# Fitting a minibinder to an anti-sigma factor antagonist

A glycine sits in a helix at the heart of this site, leaving an opening where other residues would place a side chain. It belongs to the target, an anti-sigma factor antagonist from Actinomycetes, which we approach with a 94-residue helical minibinder. All structures here are predicted, and every binding verdict is computed from their interfaces rather than measured.

Target sequence: MHEASVDTNDDGALRVTLRGEIDFTNSTEIHKIITDAVSERRPAAVRVDLAGVTFMDSTGIGVLVDAMRVALAAQADFRVENPTRRMLDQLRTTGLLTAFGLE

Starting binder: SNAFEEVAKELRKVRKEEPSDKISPKAKKLIVKLLKLLKEEAKSPEFRSRLAAFLMVVGSNLFANEEIREARLELVMGDPKEGADNLIEVIEKQ

Co-folded model of the target and the binder:
């Protein structure tokens, strides 16, 4: 799907690239993509790249929270990368910036 | 089924009417009510979006102390039922 792709970096980290608007219409499929990739590839780390994300609602932020839970249950490090200033401000309201590796 | 959304809407209104860096008794009661609803709905398909909505409405600055931040993280990372109970206990001590 255009809103999400997965790739494995040279260091064995799973890179999840999100794009566009992340909301109710795509959240279930994005969650499945991430869960399946972690299960199949058993990465040492999961990194969610938000550089292309223009909008998230609470459902979209829920996808990030579930990705963190999935990664840590699989003993993988987790972080979020490259939020826009607007997305960073939104994520700050969650109180999870340290857990996301953003501060 | 819409009880969470109604309480969350009321909390947003209360927060807009009060200083953002202080928690009124009314806001505290609404936060506890949201946590109880999250606990009851831990297996619901809407749980993750409601957890995120809770975190956004409460914000990091309402309870700016280490015990609250730790309990919030336990809610997110651990068992939702146990995490909600722990966070309620910590909030009610404030």
């Amino acid at each position: 799907m255009h809103e999400a792709s997965v790739d494995t970096n040279d260091d064995g980290a799973l890179r999840v690239t999100l794009r566009g608007e992340i909301d109710f219409t795509n959240s279930t499929e994005i969650h499945k993509i991430i869960t399946d990739a972690v299960s199949e590839r058993r990465p040492a780390a999961v990194r969610v790249d938000l550089a292309g994300v223009t909008f998230m609602d609470s459902t979209g932020i829920g996808v990030l929270v579930d990705a963190m839970r999935v990664a840590l249950a699989a003993q993988a490090d987790f972080r979020v990368e490259n939020p826009t200033r607007r997305m960073l401000d939104q994520l700050r309201t969650t109180g999870l910036l340290t857990a996301f590796g953003l501060e | 089924s819409n009880a969470f959304e109604e309480v969350a809407k009321e909390l947003r209104k209360v927060r807009k009417e009060e200083p953002s860096d202080k928690i009124s008794p009314k806001a505290k009661k609404l936060i506890v009510k949201l946590l109880k609803l999250l606990k009851e709905e831990a297996k619901s398909p809407e749980f993750r979006s409601r957890l995120a909505a809770f975190l956004m409405v409460v914000g990091s600055n309402l309870f700016a102390n280490e015990e609250i931040r730790e309990a919030r993280l336990e809610l997110v990372m651990g068992d939702p039922k146990e995490g909600a109970d722990n966070l309620i206990e910590v909030i009610e001590k404030q």

At the start, binder helix 3 lies across target Ser58, Ile61, Gly62 and Thr94, while helix 4 meets target Met68, Arg69, Leu72 and Leu96. Mutations always refer to the binder. Each mutant is compared with the parent sequence, the best design so far.

## Along helix 3

Problem: Would the p.Arg48Pro, p.Ser60Pro mutant be a stronger or weaker candidate for binding?

Solution: Much stronger, the prediction suggests, and it becomes the parent sequence. Pro48 still packs on target Gly62 and Asp66 but gives up arginine's salt bridge to Asp66 and contact with His31. Pro60 rests on target Thr93, which serine only grazed. Binder Gly78 loses a backbone hydrogen bond to target Arg69. Compact, rigid rings may suit this surface, though neither proline is tested alone.

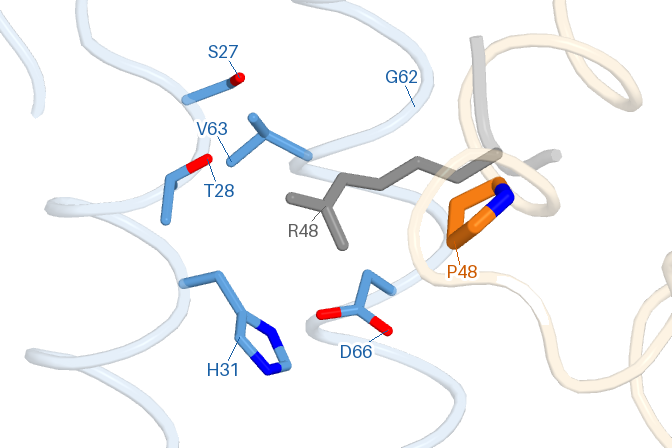
p.Arg48Pro near target His31, Gly62 and Asp66, with the old side chain gray, the new one orange and target residues blue. Each close-up shows one of several predicted models, with close polar atoms joined by dashes; the text goes by what most predictions agree on, which may be fewer bonds.

Problem: Do p.Pro60Leu and p.Leu75Ala hurt binding?

Solution: Yes, badly, by prediction. Binder Pro60 lay against target Thr93 and Leu75 only brushed target Arg69; the mutant has no reliable placement. Losing the ring is a plausible cause, but the mutations cannot be separated.

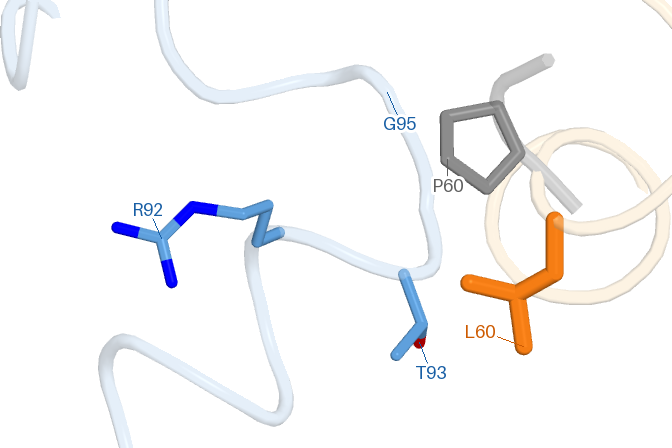
p.Pro60Leu, laid onto the earlier pose, near target Arg92, Thr93 and Gly95.

Problem: Would you keep or drop the p.Ala52Thr, p.Met56Asn mutant?

Solution: Drop it; predicted binding suffers greatly. Both original residues packed on target Ile61, with Met56 also reaching Ser58. No convincing complex emerges, perhaps because polar side chains make poor partners for isoleucine.

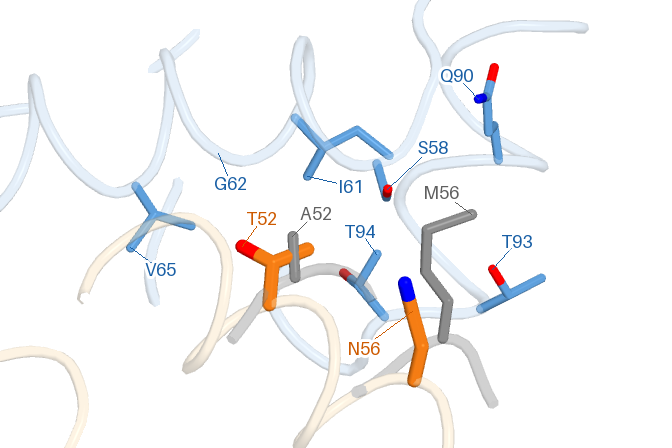
p.Ala52Thr and p.Met56Asn near target Ser58, Ile61 and Gln90.

Problem: The pair p.Phe47Thr and p.Met56Phe would impair recognition of the target. True?

Solution: True, severely so in the model, which finds no dependable pose. Binder Phe47 had only skimmed target Arg69. Phenylalanine keeps position 56 hydrophobic, so the fit against target Ser58 and Ile61 may also need methionine's slim, flexible shape.

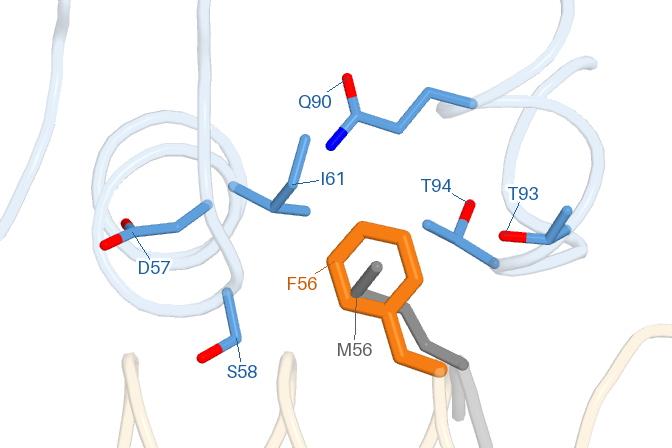
p.Met56Phe near target Ser58, Ile61 and Thr94.

## Around the target's Gly95 loop and Arg69

Problem: Do p.Phe63Gln and p.Arg72Ile make a stronger or weaker candidate?

Solution: Stronger, the model suggests, and both carry forward. Gln63 grazes target Thr93 to Gly95, where phenylalanine had no steady contact, while Ile72 forfeits arginine's hydrogen bond to the Gly95 backbone. The benefit may be indirect: binder Pro48, Leu73 and Val76 gain packing on target Val65, Thr98 and Met68 respectively, although binder Ser49 loosens from target Thr59.

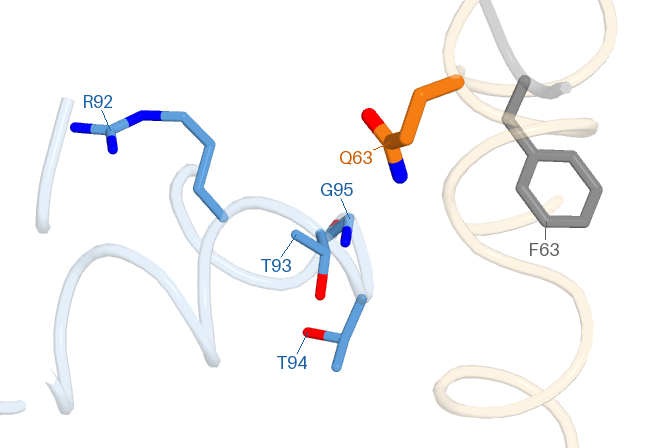
p.Phe63Gln near target Thr93, Thr94 and Gly95, with the old binder laid onto the new pose.

Problem: Do p.Glu89Lys and p.Lys93Ala hurt binding?

Solution: No, predicted binding is essentially unchanged, and the parent sequence stays. These helix 5 positions make no lasting target contact before or after, which probably explains their tolerance.

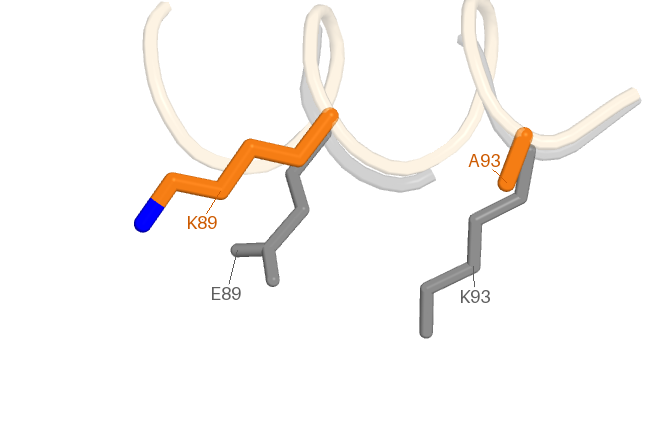
p.Glu89Lys and p.Lys93Ala, with no target residue close enough to draw.

Problem: Would you keep or drop the p.Gly59Thr, p.Pro80Glu mutant?

Solution: Drop it; modelled binding suffers. Both positions were marginal contacts. Now Thr59 packs on target Thr94 and hydrogen-bonds to its backbone, and Glu80 forms a salt bridge with target Arg69. Yet binder Pro48, Ala52 and Leu73 lose packing on target Val65, Ser58 and Thr98. The new polar bonds may come at the expense of overall fit.

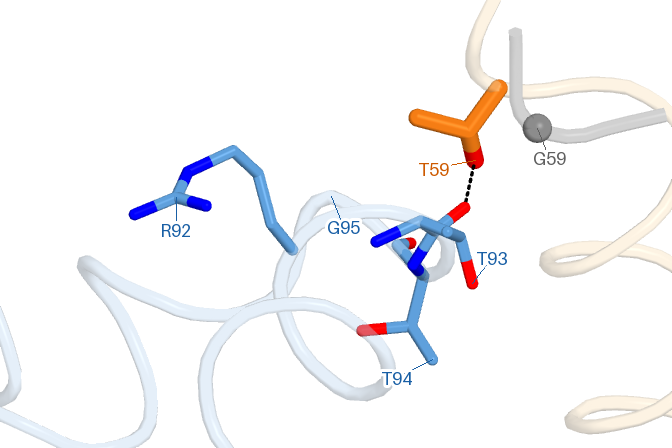
p.Gly59Thr near target Thr93, Thr94 and Gly95.

Problem: The pair p.Ala42Gly and p.Leu55Phe would impair recognition. True?

Solution: True; predicted recognition falls sharply. Loop position 42 stays out of steady contact, and Phe55 meets target Thr94 and Leu96 as leucine did. Binder Gln63 gains packing on target Gly95, but packing on target Val65, Ser58 and Thr98 is lost. The larger ring may wedge the surfaces apart.

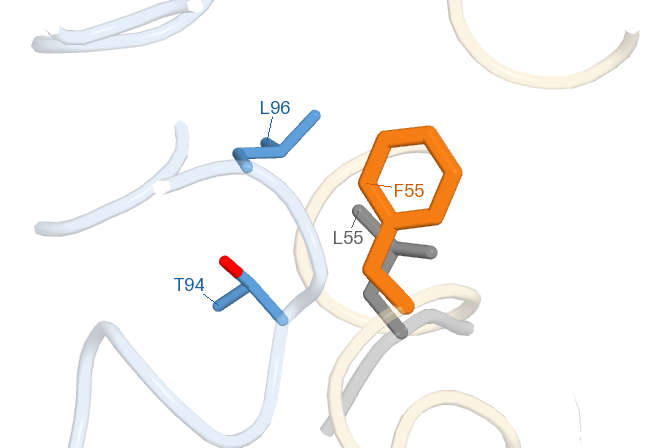
p.Leu55Phe near target Thr94 and Leu96.

## Helix 4 and its helix 3 neighbours

Problem: Is the p.Ser49Arg, p.Met77Ala mutant a stronger or weaker candidate?

Solution: Much weaker, by prediction. Arg49 packs on target Thr59, which serine only brushed. Ala77, however, scarcely reaches target Met68 and Leu72, whereas methionine packed on Met68 and Ala99. Shortening it probably uncovers a hydrophobic patch.

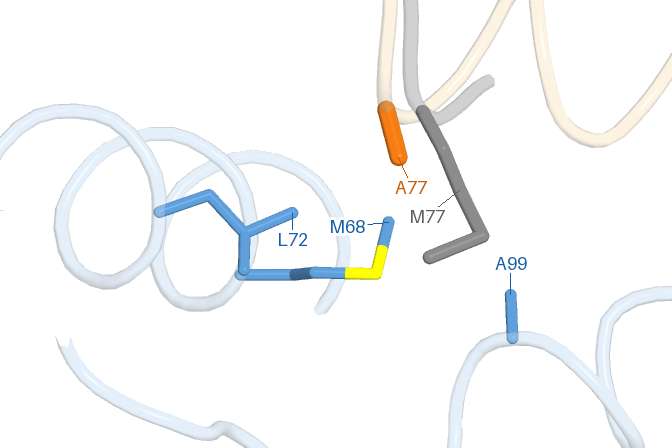
p.Met77Ala near target Met68, Leu72 and Ala99.

Problem: Do p.Leu73Met and p.Val76Met hurt binding?

Solution: Yes, modelled binding drops steeply. Met73 loses leucine's hold on target Thr98 and Ala99. Met76 keeps target Leu96 and gains a backbone hydrogen bond to Arg69, but loses Met68. The branched originals seem to fit better, although all these residues are hydrophobic.

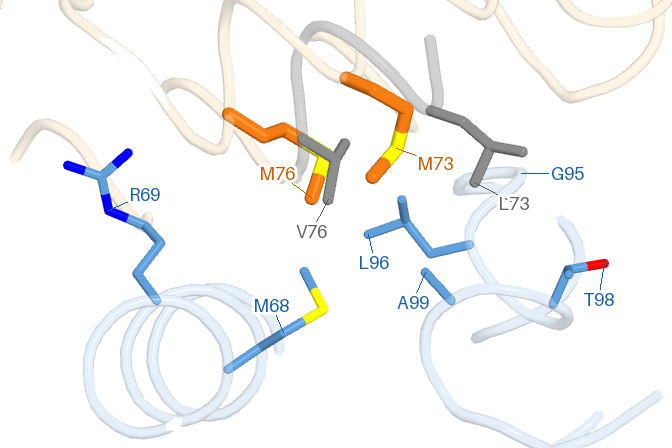
p.Val76Met and p.Leu73Met near target Met68, Leu96, Thr98 and Ala99.

Problem: Would you keep or drop the p.Pro48Arg, p.Met56Ser mutant?

Solution: Drop it; predicted binding suffers heavily, with no trustworthy pose. Binder Pro48 had covered target Gly62, Val65 and Asp66. Since the starting design docks with Arg48, suspicion falls more on losing methionine's packing against target Ser58 and Ile61.

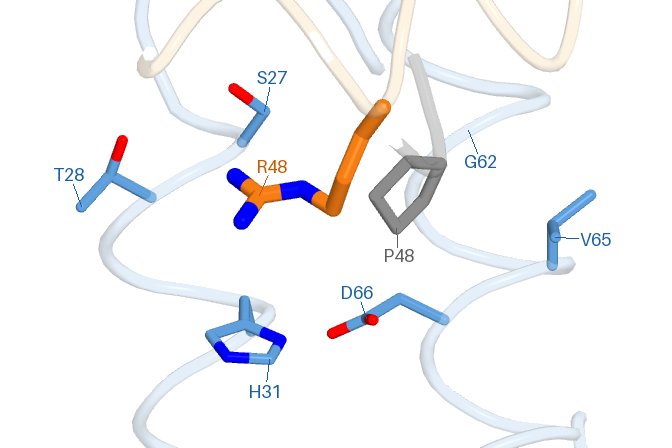
p.Pro48Arg near target Gly62, Val65 and Asp66.

## The binder's framework and its contact face

Problem: The pair p.Ala8Ile and p.Ile68Gly would impair recognition. True?

Solution: Not true; predicted recognition improves greatly, giving a new parent sequence. Neither position, in helices 1 and 4, steadily touches the target before or after. Elsewhere, the binder's Ala42 backbone gains a hydrogen bond to target Arg69, and binder Gln63 bonds to the target's Arg92 backbone and packs on Gly95. The helices may settle differently, but the contacts do not show why.

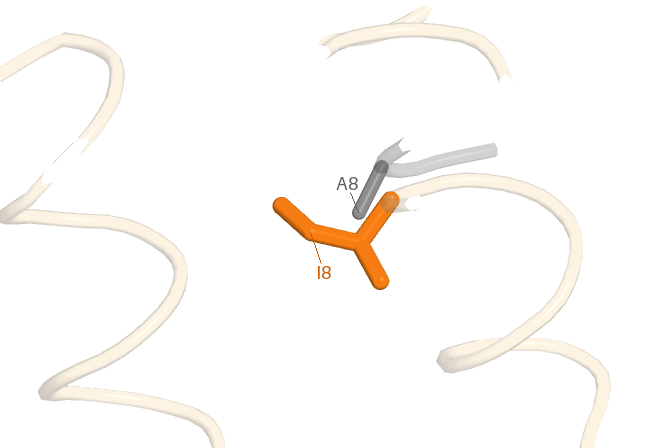
p.Ala8Ile, with no target residue close enough to draw.

Problem: Do p.Leu55Tyr and p.Leu73Ala make a stronger or weaker candidate?

Solution: Far weaker, says the model, which cannot place it with confidence. Binder Leu55 packed on target Thr94 and Leu96, and Leu73 on Thr98 and Ala99. Tyrosine may crowd one spot while alanine underfills the other.

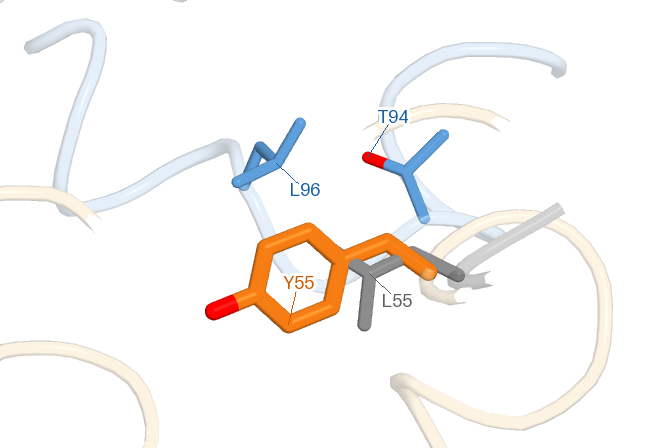
p.Leu55Tyr near target Thr94 and Leu96.

Problem: Do p.Leu37Ile and p.Lys43Asp hurt binding?

Solution: No, computed binding is about the same, and the parent sequence stands. These positions, in helix 2 and the following loop, remain without steady target contact despite the charge reversal.

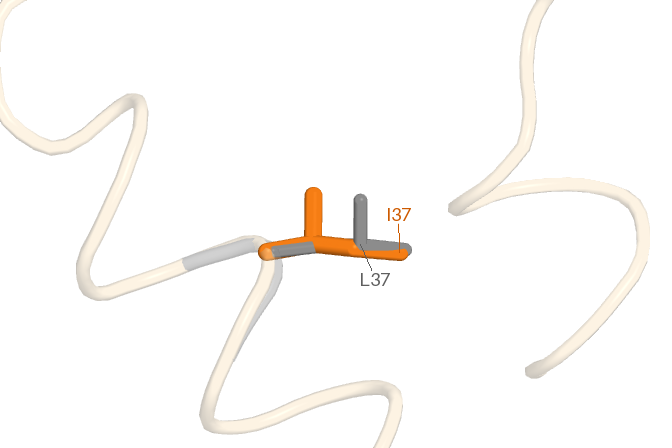
p.Leu37Ile, with no target residue close enough to draw.

Problem: Would you keep or drop the p.Ile72Met, p.Val76Ala mutant?

Solution: Drop it; predicted binding suffers. Met72 packs on target Gly95, as Ile72 does in the current parent sequence. Ala76 gains a backbone hydrogen bond to target Arg69 but loses Met68 and Leu96, and the hydrogen bonds from binder Ala42 and Gln63 disappear. Valine's bulk probably helps seat helix 4.

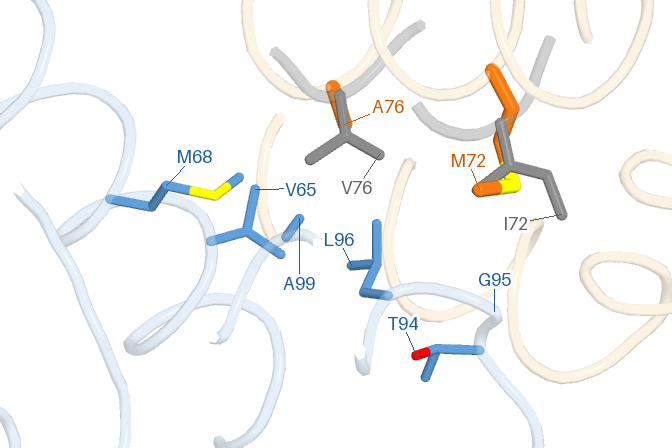
p.Val76Ala and p.Ile72Met near target Met68, Gly95 and Leu96.

Problem: The pair p.Pro48Leu and p.Pro60Gly would impair recognition. True?

Solution: True; modelled recognition is greatly impaired. Leu48 keeps target Asp66 but trades Gly62 and Val65 for Arg69. Gly60 exchanges packing on target Thr93 for a backbone hydrogen bond. Despite new contacts from binder Ser49 and Met56, binder Ala42 and Phe47 release target Arg69, suggesting that the prolines help position helix 3.

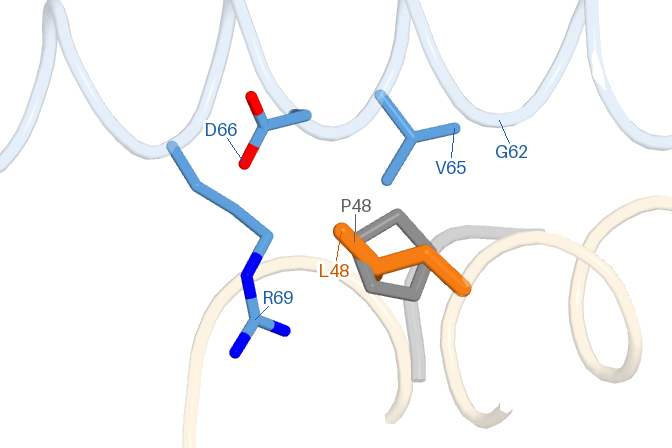
p.Pro48Leu near target Gly62, Val65, Asp66 and Arg69.

Problem: Is the p.Lys26Glu, p.Ile31Ala mutant a stronger or weaker candidate?

Solution: Neither; it is predicted to be equivalent and is not adopted. Both helix 2 positions lack steady target contacts in either design.

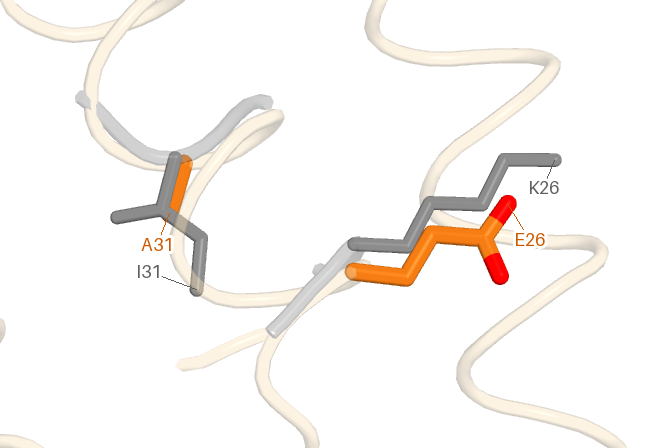
p.Lys26Glu and p.Ile31Ala, with no target residue close enough to draw.

Problem: Do p.Gln63Ile and p.Met77Lys hurt binding?

Solution: No, predicted binding barely shifts, and the parent sequence stays. Ile63 packs on target Thr93 in place of glutamine's hydrogen bonds to the Arg92 and Thr93 backbone. Lys77 loses target Ala99 but keeps Met68 and Leu72, its long carbon chain perhaps standing in for methionine as alanine could not.

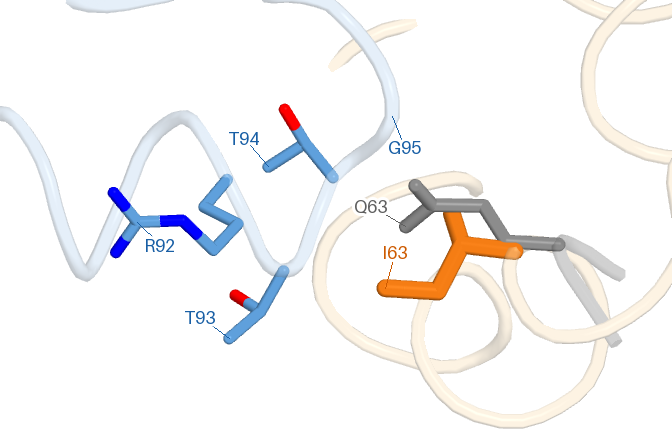
p.Gln63Ile near target Arg92, Thr93 and Gly95.

Problem: Would you keep or drop the p.Ala53Ile, p.Pro60Asp mutant?

Solution: Drop it; computed binding suffers greatly. Ile53 packs on target Ser58, which alanine only skimmed, and Asp60 keeps target Thr93 while adding a backbone hydrogen bond. However, binder Ala52 loses target Ser58 and binder Ile72 loses target Gly95. Added bulk or the missing proline may tilt the binder.

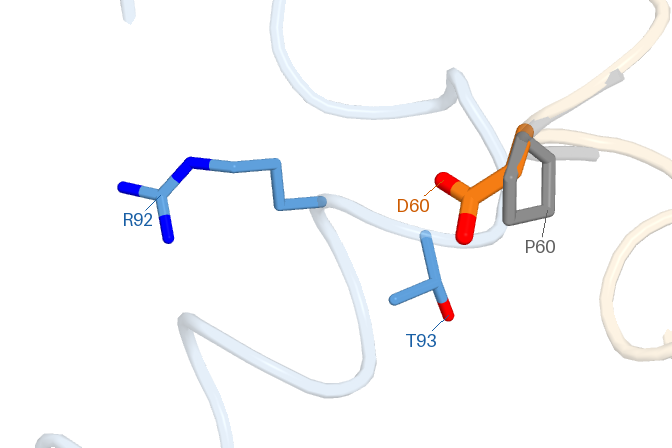
p.Pro60Asp near target Arg92 and Thr93.

## The whole interface

The best design carries p.Ala8Ile, p.Arg48Pro, p.Ser60Pro, p.Phe63Gln, p.Ile68Gly and p.Arg72Ile. Its interface is modelled with confidence, and it is predicted to bind far better than the start.

Final binder: SNAFEEVIKELRKVRKEEPSDKISPKAKKLIVKLLKLLKEEAKSPEFPSRLAAFLMVVGPNLQANEEGREAILELVMGDPKEGADNLIEVIEKQ

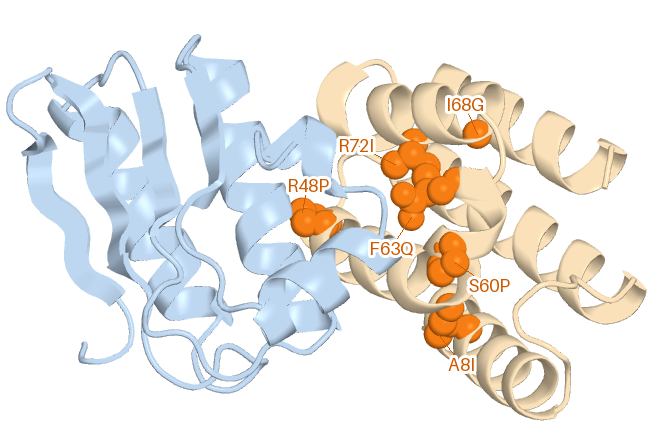
The final complex, with the target pale blue, the binder pale orange and side chains that differ from the start as orange spheres.

Because mutations come in pairs, preferences at single positions are inferences. On binder helix 3, the predictions favor proline at 48 over target Gly62 and Val65, proline at 60 against Thr93, small Ala52 and flexible Met56 on target Ser58 and Ile61, and Leu55 on target Thr94 and Leu96.

On helix 4, they favor branched Leu73 against target Thr98 and Ala99, Val76 against target Met68 and Leu96, and a long side chain at 77 over target Met68 and Leu72. Binder position 63 accepts glutamine or isoleucine, and residues outside the interface can still influence the fit.

The predictions argue against aromatic rings at binder positions 55 and 56, small polar residues at 56, and alanine at 73, 76 or 77. Above all, they discourage giving up close packing to gain a hydrogen bond or salt bridge.